# A nanobody interface with holo-[acyl-carrier-protein] synthase

The target, holo-[acyl-carrier-protein] synthase from Leifsonia xyli subsp. xyli: MIAGIGVDVVDLARFGRSLARTPALRDRLFTEAERGLPVHSLAARFAAKEALIKALGGSEGVRWHDLEIVSDEERNPAFVLRNVVERQALERGIAHIHVSMSHDAGIATAFVVLERDS

The starting nanobody (VHH): QVQLVESGGGLVQAGGSLRLSCAASGFTFIILSMAWFRRAPGKEREFVAAIFLYSDSTYYADSVKGRFTISRDHAKNTVSLQMNSLRPEDTAVYYCAAQSSAPIRYDSERRYSYWGQGTRVTVSA

In silico complex, binder last:
């Protein structure tokens, strides 16, 4: 059963300029495991985190480092949640978080679907 | 070849303790969570305890809270279940399970893709 949906779009050039102008922004938005990725991959991950926040219905108490995207056994993106956001997802009965990311034509986009078992 | 191997089962008197271990090997990808399930004679398999390996968050079935502790060894890629104050009702085959996707639900056996063969725990009155 679908419990929420989110989508976000990020302009690659603008995002890249923001990271270049504010080096601390990379550290604020991304975990240590994520920071070394190319700018287009970071933009897609930022879009994915924004999409997840939209799917959850808000950002209250959510910290950027509590949201991390990893590769699953098939090299597909998957979320790992920590702290407040992990607890919020459990309390809502969220069983799995589906995420897809893409970049083309100067943008990065991500789509998130929240799944509940029943 | 992906394997989960449980050890540490046996016979123990009520009030006693046992420590189960689960060794994971042959994984070429990241394991995101591990759990213990158990099957008592004549019953369905039930959730016991889980650990999220990225956050070290732990979760327990109500029937074992305060008596059982799940922990992991970062160096050895193993998960242990310390079982204290054992009761005859804890008699079961204990299974180690693992998952490599990022599910949030920790207590549903269908969310776990990898399973050990089980280790038998018998608690005598």
């Amino acid at each position: 059963m679908i419990a929420g949906i989110g989508v976000d779009v990020v302009d690659l050039a603008r995002f890249g300029r923001s990271l270049a102008r504010t080096p601390a922004l990379r550290d604020r938005l991304f975990t240590e495991a994520e920071r070394g990725l190319p700018v287009h991959s970071l933009a897609a991950r930022f879009a994915a985190k924004e999409a997840l926040i939209k799917a959850l219905g808000g950002s209250e108490g959510v910290r950027w480092h509590d949201l991390e995207i990893v590769s699953d056994e098939e090299r597909n993106p998957a979320f790992v949640l920590r702290n407040v956001v992990e607890r919020q997802a459990l309390e809502r009965g969220i069983a799995h978080i589906h995420v897809s990311m893409s970049h083309d034509a100067g943008i990065a986009t991500a789509f998130v679907v929240l799944e509940r078992d029943s | 070849q992906v394997q989960l191997v449980e050890s540490g089962g046996g016979l123990v008197q009520a009030g006693g303790s046992l420590r189960l271990s689960c060794a994971a090997s042959g994984f070429t990808f990241i394991i995101l969570s591990m759990a213990w399930f158990r099957r008592a004679p004549g019953k369905e398999r039930e959730f016991v305890a889980a650990i999220f390996l990225y956050s070290d968050s732990t979760y327990y079935a109500d029937s074992v809270k305060g008596r059982f502790t799940i922990s992991r060894d970062h160096a050895k890629n193993t998960v242990s279940l310390q079982m204290n104050s054992l009761r005859p009702e804890d008699t079961a085959v204990y299974y180690c399970a693992a998952q490599s996707s990022a599910p949030i639900r920790y207590d549903s056996e269908r969310r776990y893709s990898y399973w050990g063969q089980g280790t038998r725990v018998t608690v005598s009155a």

The site spans several target strands and a helix. Target L81, A89, L90, I94, A95 and I97 form a hydrophobic patch, which the nanobody meets with CDR3. Acidic residues lie around it: target E86 on the helix faces CDR2, target E73 in a loop meets CDR1 and CDR3, and target E115 and D117 pair with CDR3 arginines.

All structures and binding effects described here come from computational prediction rather than experiment. Residues are numbered sequentially along each chain, not by an antibody scheme. Every mutation is in the nanobody, and each variant is compared with the parent sequence, meaning the best design up to that point.

## CDR3 and CDR2 at the target loop and helix

S100→R, in CDR3, is expected to reduce affinity. The serine forms a hydrogen bond with target E73, whereas the arginine variant cannot be placed reliably on the target. A positive charge might seem suited to a neighboring glutamate, but the long side chain may simply lack room. The parent sequence keeps S100.

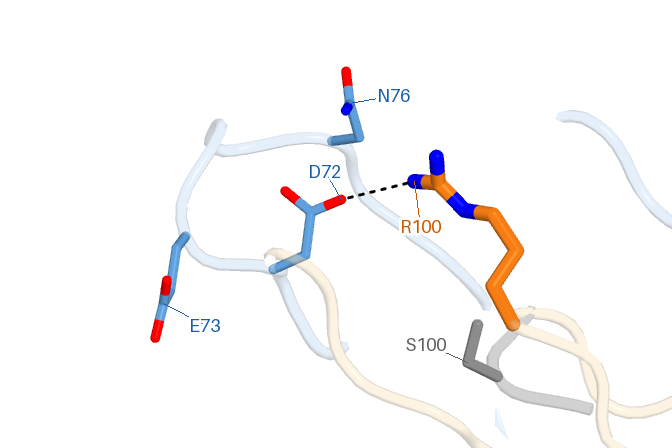
S100→R beside target D72, E73 and N76, with the old side chain in gray, the new one in orange and target residues in blue. Only one of the repeated predictions is pictured each time, with dashes for its possible hydrogen bonds; some don't hold up in repeat predictions, and the text doesn't count them.

I104→L, also in CDR3, leaves predicted affinity essentially unchanged. The isoleucine lies across the hydrophobic patch and forms a main-chain hydrogen bond with target A95. Leucine retains only the contacts with target L90, I94 and I97, yet its similar size and hydrophobicity apparently suffice. The mutation is not carried forward.

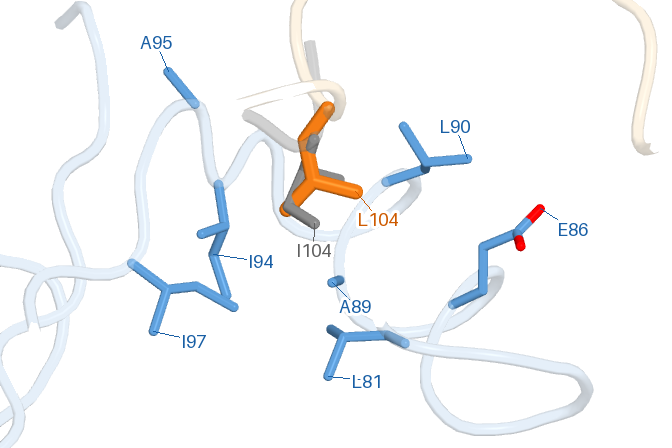
I104→L among target L81, E86, A89, L90, I94, A95 and I97.

In CDR2, F52→S is expected to reduce affinity. The phenylalanine ring rests against target E86, the same glutamate that accepts hydrogen bonds from nanobody S55, S57 and Y59. With serine, the modelled complex is uncertain, perhaps because so small a residue cannot replace the ring's packing surface. F52 stays.

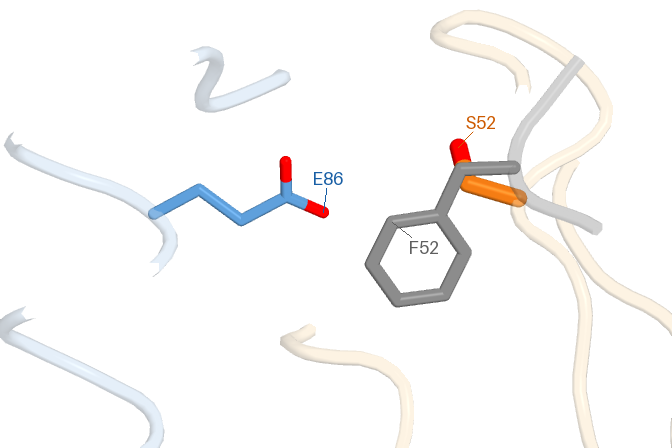
F52→S next to target E86.

Reduced affinity is also expected for F52→N. Asparagine could in principle donate a hydrogen bond to target E86, but no dependable binding arrangement emerges. Together with the serine variant, this suggests that the position needs a broad nonpolar surface more than another polar group. The parent sequence is unchanged.

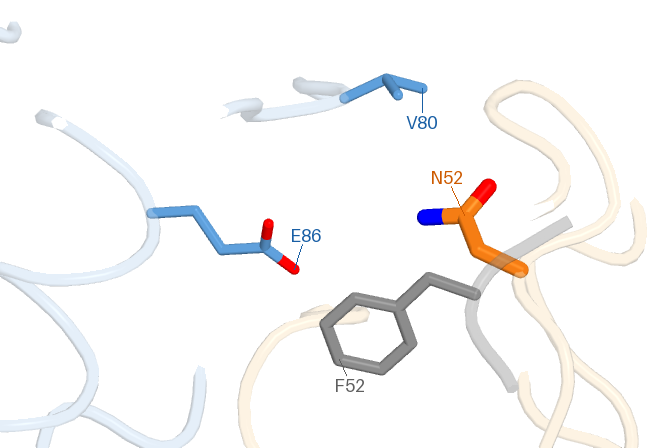
F52→N with target V80 and E86.

Back in CDR3, S100→G is expected to enhance affinity. The serine's hydrogen bond to target E73 disappears, glycine makes no persistent contact of its own, and nanobody A102 loses its contact with target F79. These losses do not explain the gain, although glycine may let the loop adopt a shape that side chains hinder. This variant becomes the parent sequence.

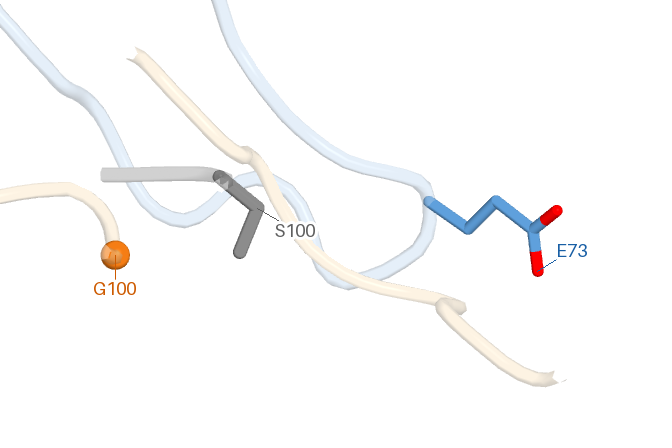
S100→G beside target E73.

## The loops along the target strands

Y54→Q, in CDR2, is expected to reduce affinity sharply. In the parent sequence, the tyrosine covers target V70 and V80 and makes a backbone-mediated hydrogen bond with target R82. The glutamine variant has no well-defined position on the target. A flexible, polar amide is probably a poor substitute for an aromatic ring against valines, and Y54 is retained.

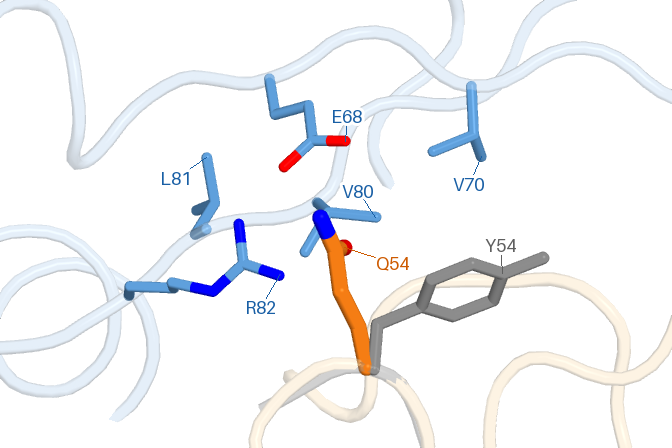
Y54→Q, superimposed on the parent complex, with target E68, V70, V80, L81 and R82.

For I30→R/R105→W/R110→Y, a large reduction in affinity is expected. In the current parent sequence, I30 of CDR1 touches target V70, S71, D72 and A78. Nanobody R105 and R110 form salt bridges with target D117, and R105 also pairs its backbone with that of target A95. The variant gives no trustworthy complex. Removing positive charge near the aspartate is a plausible cause, but its effect cannot be separated from the change in CDR1. None of these mutations is kept.

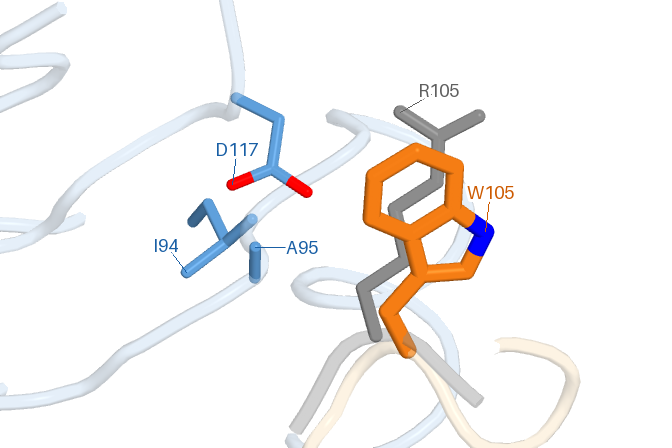
R105→W with target I94, A95 and D117.

P103→V, in CDR3, is expected to enhance affinity. Both proline and valine lie against target H96, so the contacts alone do not account for the difference. Valine remains compact and nonpolar while freeing the backbone from the proline ring, which may help the loop settle along the target strand. V103 joins G100 in the parent sequence.

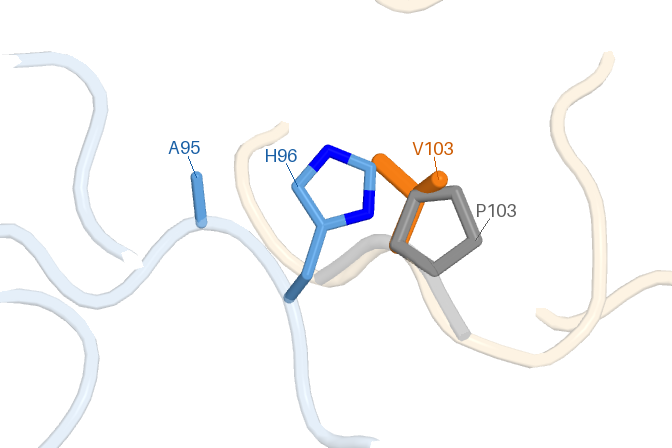
P103→V beside target A95 and H96.

The CDR3 combination A102→F/I104→L/Y106→W is expected to reduce affinity greatly. Before mutation, nanobody A102 shares a main-chain hydrogen bond with target I97, I104 occupies the hydrophobic patch, and Y106 leans on target L90. Afterward, the binding geometry is uncertain. Because I104→L alone is tolerated in the starting sequence, crowding by the larger aromatic residues is a reasonable inference, although neither is tested separately. The variant is set aside.

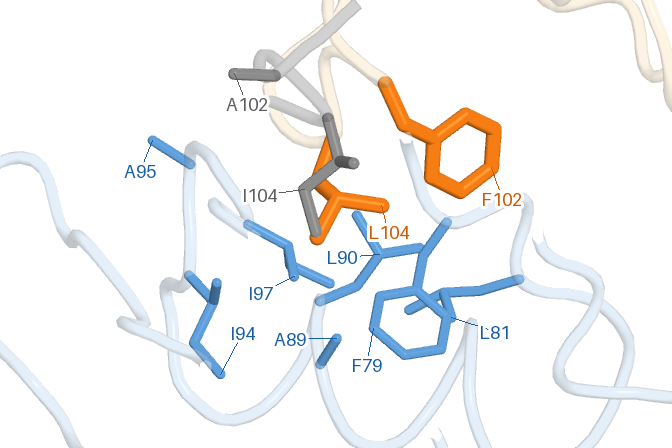
A102→F/I104→L among target F79, L81, A89, L90, I94, A95 and I97.

I30→S, in CDR1, is expected to reduce affinity substantially. Isoleucine contacts target V70, S71 and D72, whereas the shorter serine maintains no contact. The changes extend to other loops: nanobody Y54 leaves target V70, and the hydrogen bonds from nanobody S55 to target E86 and from nanobody A102 to target I97 are lost. New contacts by nanobody F29, Y54 and I104, with target E73, R82 and A89 respectively, apparently do not compensate. The parent sequence stays as it is.

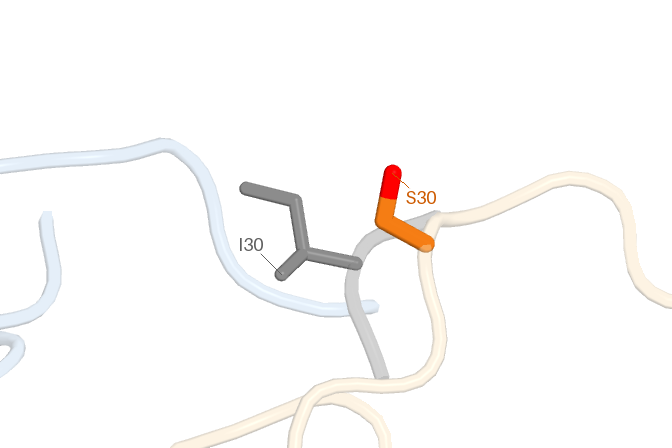
I30→S, with the parent nanobody superimposed on the variant complex and no target residue near enough to draw.

I30→S/S101→R/I104→L is expected to enhance affinity. Nanobody S30 again makes no lasting contact. Where nanobody S101 only grazes target A78, however, R101 lies against target E73 and forms a backbone-mediated hydrogen bond with target H96. Nanobody L104 keeps the main-chain bond to target A95 and exchanges contact with target L90 for L81. Target E73 also gains packing from nanobody F29 and hydrogen bonds from the G100 backbone. In return, nanobody Y54, A102 and R111 lose their respective interactions with target V70, I97 and H96.

A mutation that is costly alone can thus be accommodated in combination. Closer engagement of target E73 may be the reason, but no variant isolates S101→R, so the gain belongs to the set. All three mutations enter the parent sequence.

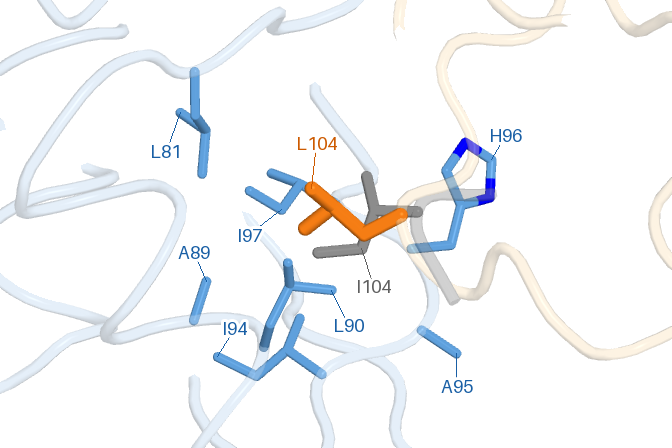
I104→L among target L81, A89, L90, I94, A95, H96 and I97.

## The acidic residues and the hydrophobic patch

In this parent sequence, F52→N is expected to reduce affinity severely. The phenylalanine still rests on target E86, and its replacement again leaves the complex poorly defined. The preference for the ring evidently survives the changes in CDR1 and CDR3, and F52 remains.

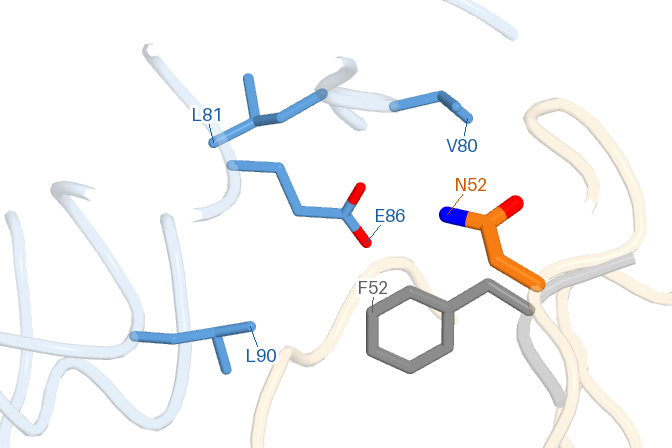
F52→N with target V80, L81, E86 and L90.

A steep reduction in affinity is expected from S55→K/R101→L/R111→H. Each original residue meets an acidic partner: S55 hydrogen-bonds to target E86, R101 lies along target E73, and R111 forms salt bridges with target E115 and D117. The variant's contacts cannot be assigned with confidence. Leucine and a mostly neutral histidine remove positive charge, and lysine may be too long for the serine's place, but the individual effects are unresolved. The mutations are not retained.

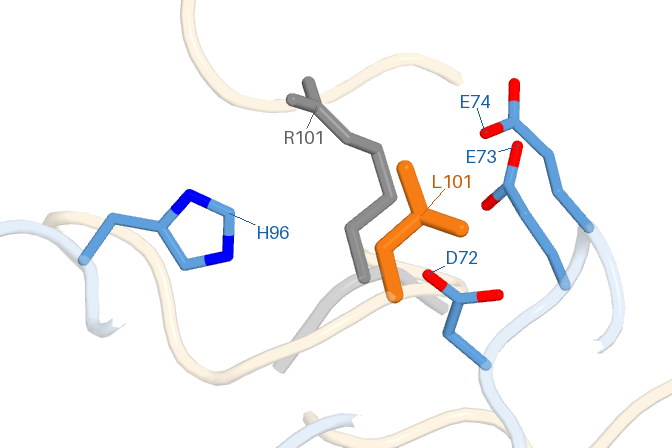
R101→L, superimposed on the parent complex, with target D72, E73, E74 and H96.

F52→K is expected to reduce affinity markedly. Despite its complementary charge, lysine only brushes target E86, where phenylalanine packs against it. Nanobody S55 also loses its hydrogen bond to that glutamate, and nanobody R101 loses its bond to target H96. As with serine and asparagine, the likely problem is the missing ring, which may support neighboring polar contacts. The parent sequence keeps phenylalanine.

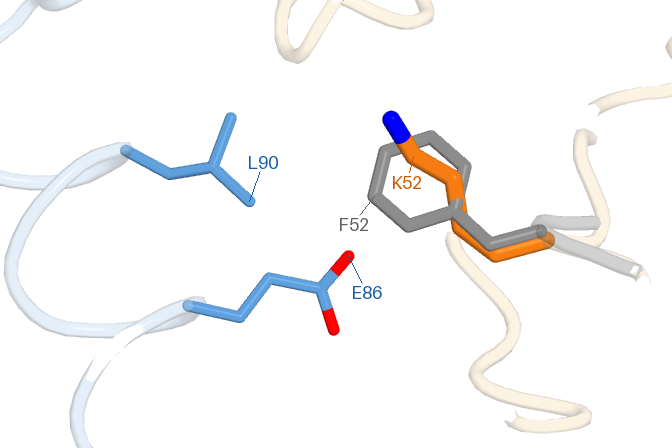
F52→K beside target E86 and L90.

With R101→K, affinity is expected to stay about the same. Lysine reproduces both the packing against target E73 and the backbone-mediated hydrogen bond to target H96. This suggests that either long, basic side chain can serve, with no special need for arginine's guanidinium group. R101 stays in the parent sequence.

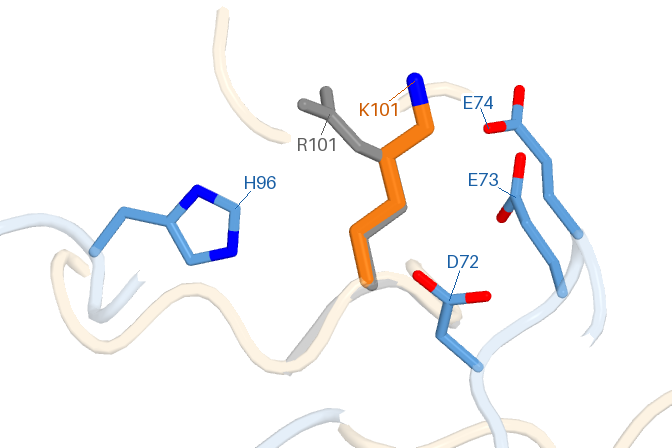
R101→K with target D72, E73, E74 and H96.

L104→G is expected to reduce affinity drastically. Leucine fits against target L81, I94, A95 and I97 while its backbone bonds to target A95, and without it no reliable complex is obtained. Glycine could still make a main-chain bond, but it would leave the patch uncovered. Given the near equivalence of isoleucine and leucine, nonpolar bulk appears to be what matters. L104 is kept.

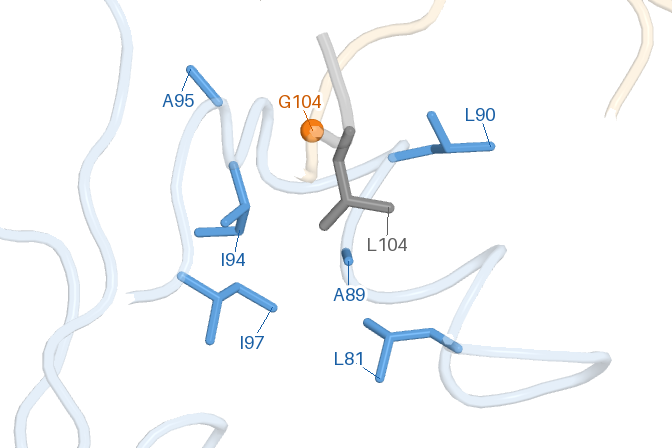
L104→G among target L81, A89, L90, I94, A95 and I97.

## Around target E73

F29→S/F52→N/R101→F, which alters all three CDRs, is expected to reduce affinity greatly. In the parent sequence, F29 and R101 both contact target E73, while F52 contacts target E86. The variant's placement is unresolved. Since F52→N alone carries a large predicted penalty in this background, the result says little about the other two mutations. None is carried forward.

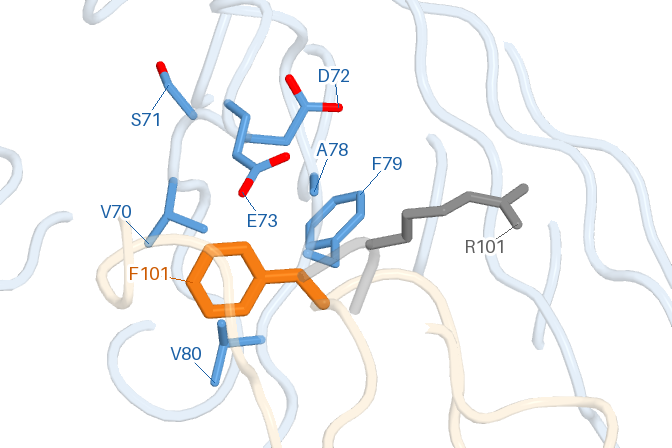
R101→F with target V70, S71, D72, E73, A78, F79 and V80.

For G100→N, a large reduction in affinity is expected. The glycine backbone hydrogen-bonds to target E73, including its main chain. Asparagine holds no stable contact, and neighboring nanobody R101 also loses its packing against that glutamate. The results for serine, arginine and asparagine all fit a position that has little room or needs glycine's backbone freedom. G100 is retained.

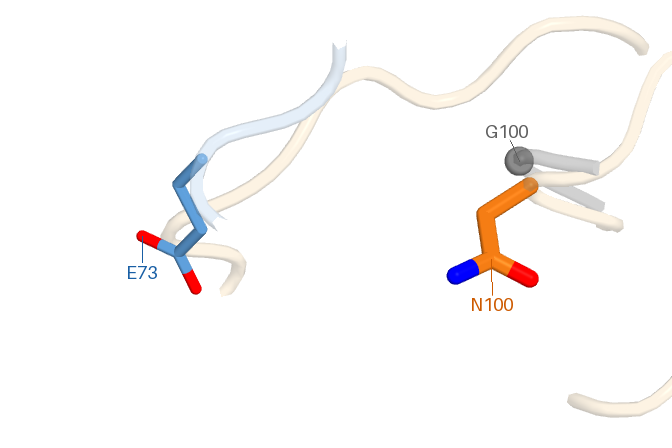
G100→N beside target E73.

## The whole interface

The best design of the series carries I30→S/S100→G/S101→R/P103→V/I104→L, which together are expected to enhance affinity greatly over the starting nanobody. Its interface is modelled with confidence.

Its sequence is: QVQLVESGGGLVQAGGSLRLSCAASGFTFSILSMAWFRRAPGKEREFVAAIFLYSDSTYYADSVKGRFTISRDHAKNTVSLQMNSLRPEDTAVYYCAAQGRAVLRYDSERRYSYWGQGTRVTVSA

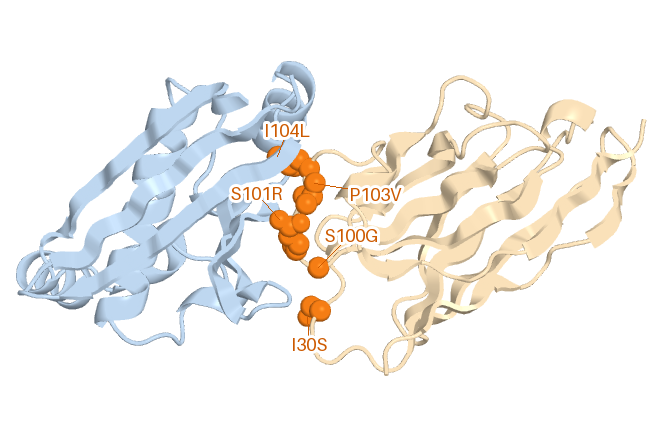
The whole complex, with the target in pale blue, the nanobody in pale orange and the side chains that differ from the start as orange spheres.

The predictions favor a binder that covers the target's hydrophobic patch with leucine or isoleucine at position 104 and pairs its CDR3 backbone with target A95. In the same loop, they favor glycine at 100, arginine or lysine at 101 beside target E73, and valine over proline at 103. Nanobody R105, R110 and R111 complement the acidic surface at target E115 and D117, although their contributions are tested only in combinations.

In CDR2, the predictions favor aromatic rings: F52 against target E86 and Y54 against target V80, with the hydroxyl-bearing nanobody residues S55, S57 and Y59 surrounding the glutamate. They disfavor polar or charged replacements for those rings, side chains at binder position 100 and loss of the side chain at 104. Adding aromatic bulk at 102 and 106 together also appears unfavorable. Binder position 30 depends on context, with serine tolerated only alongside the changes at 101 and 104. Although the site is rich in acidic residues, the predictions do not favor positive charge where it displaces the ring at 52 or a small residue at 100.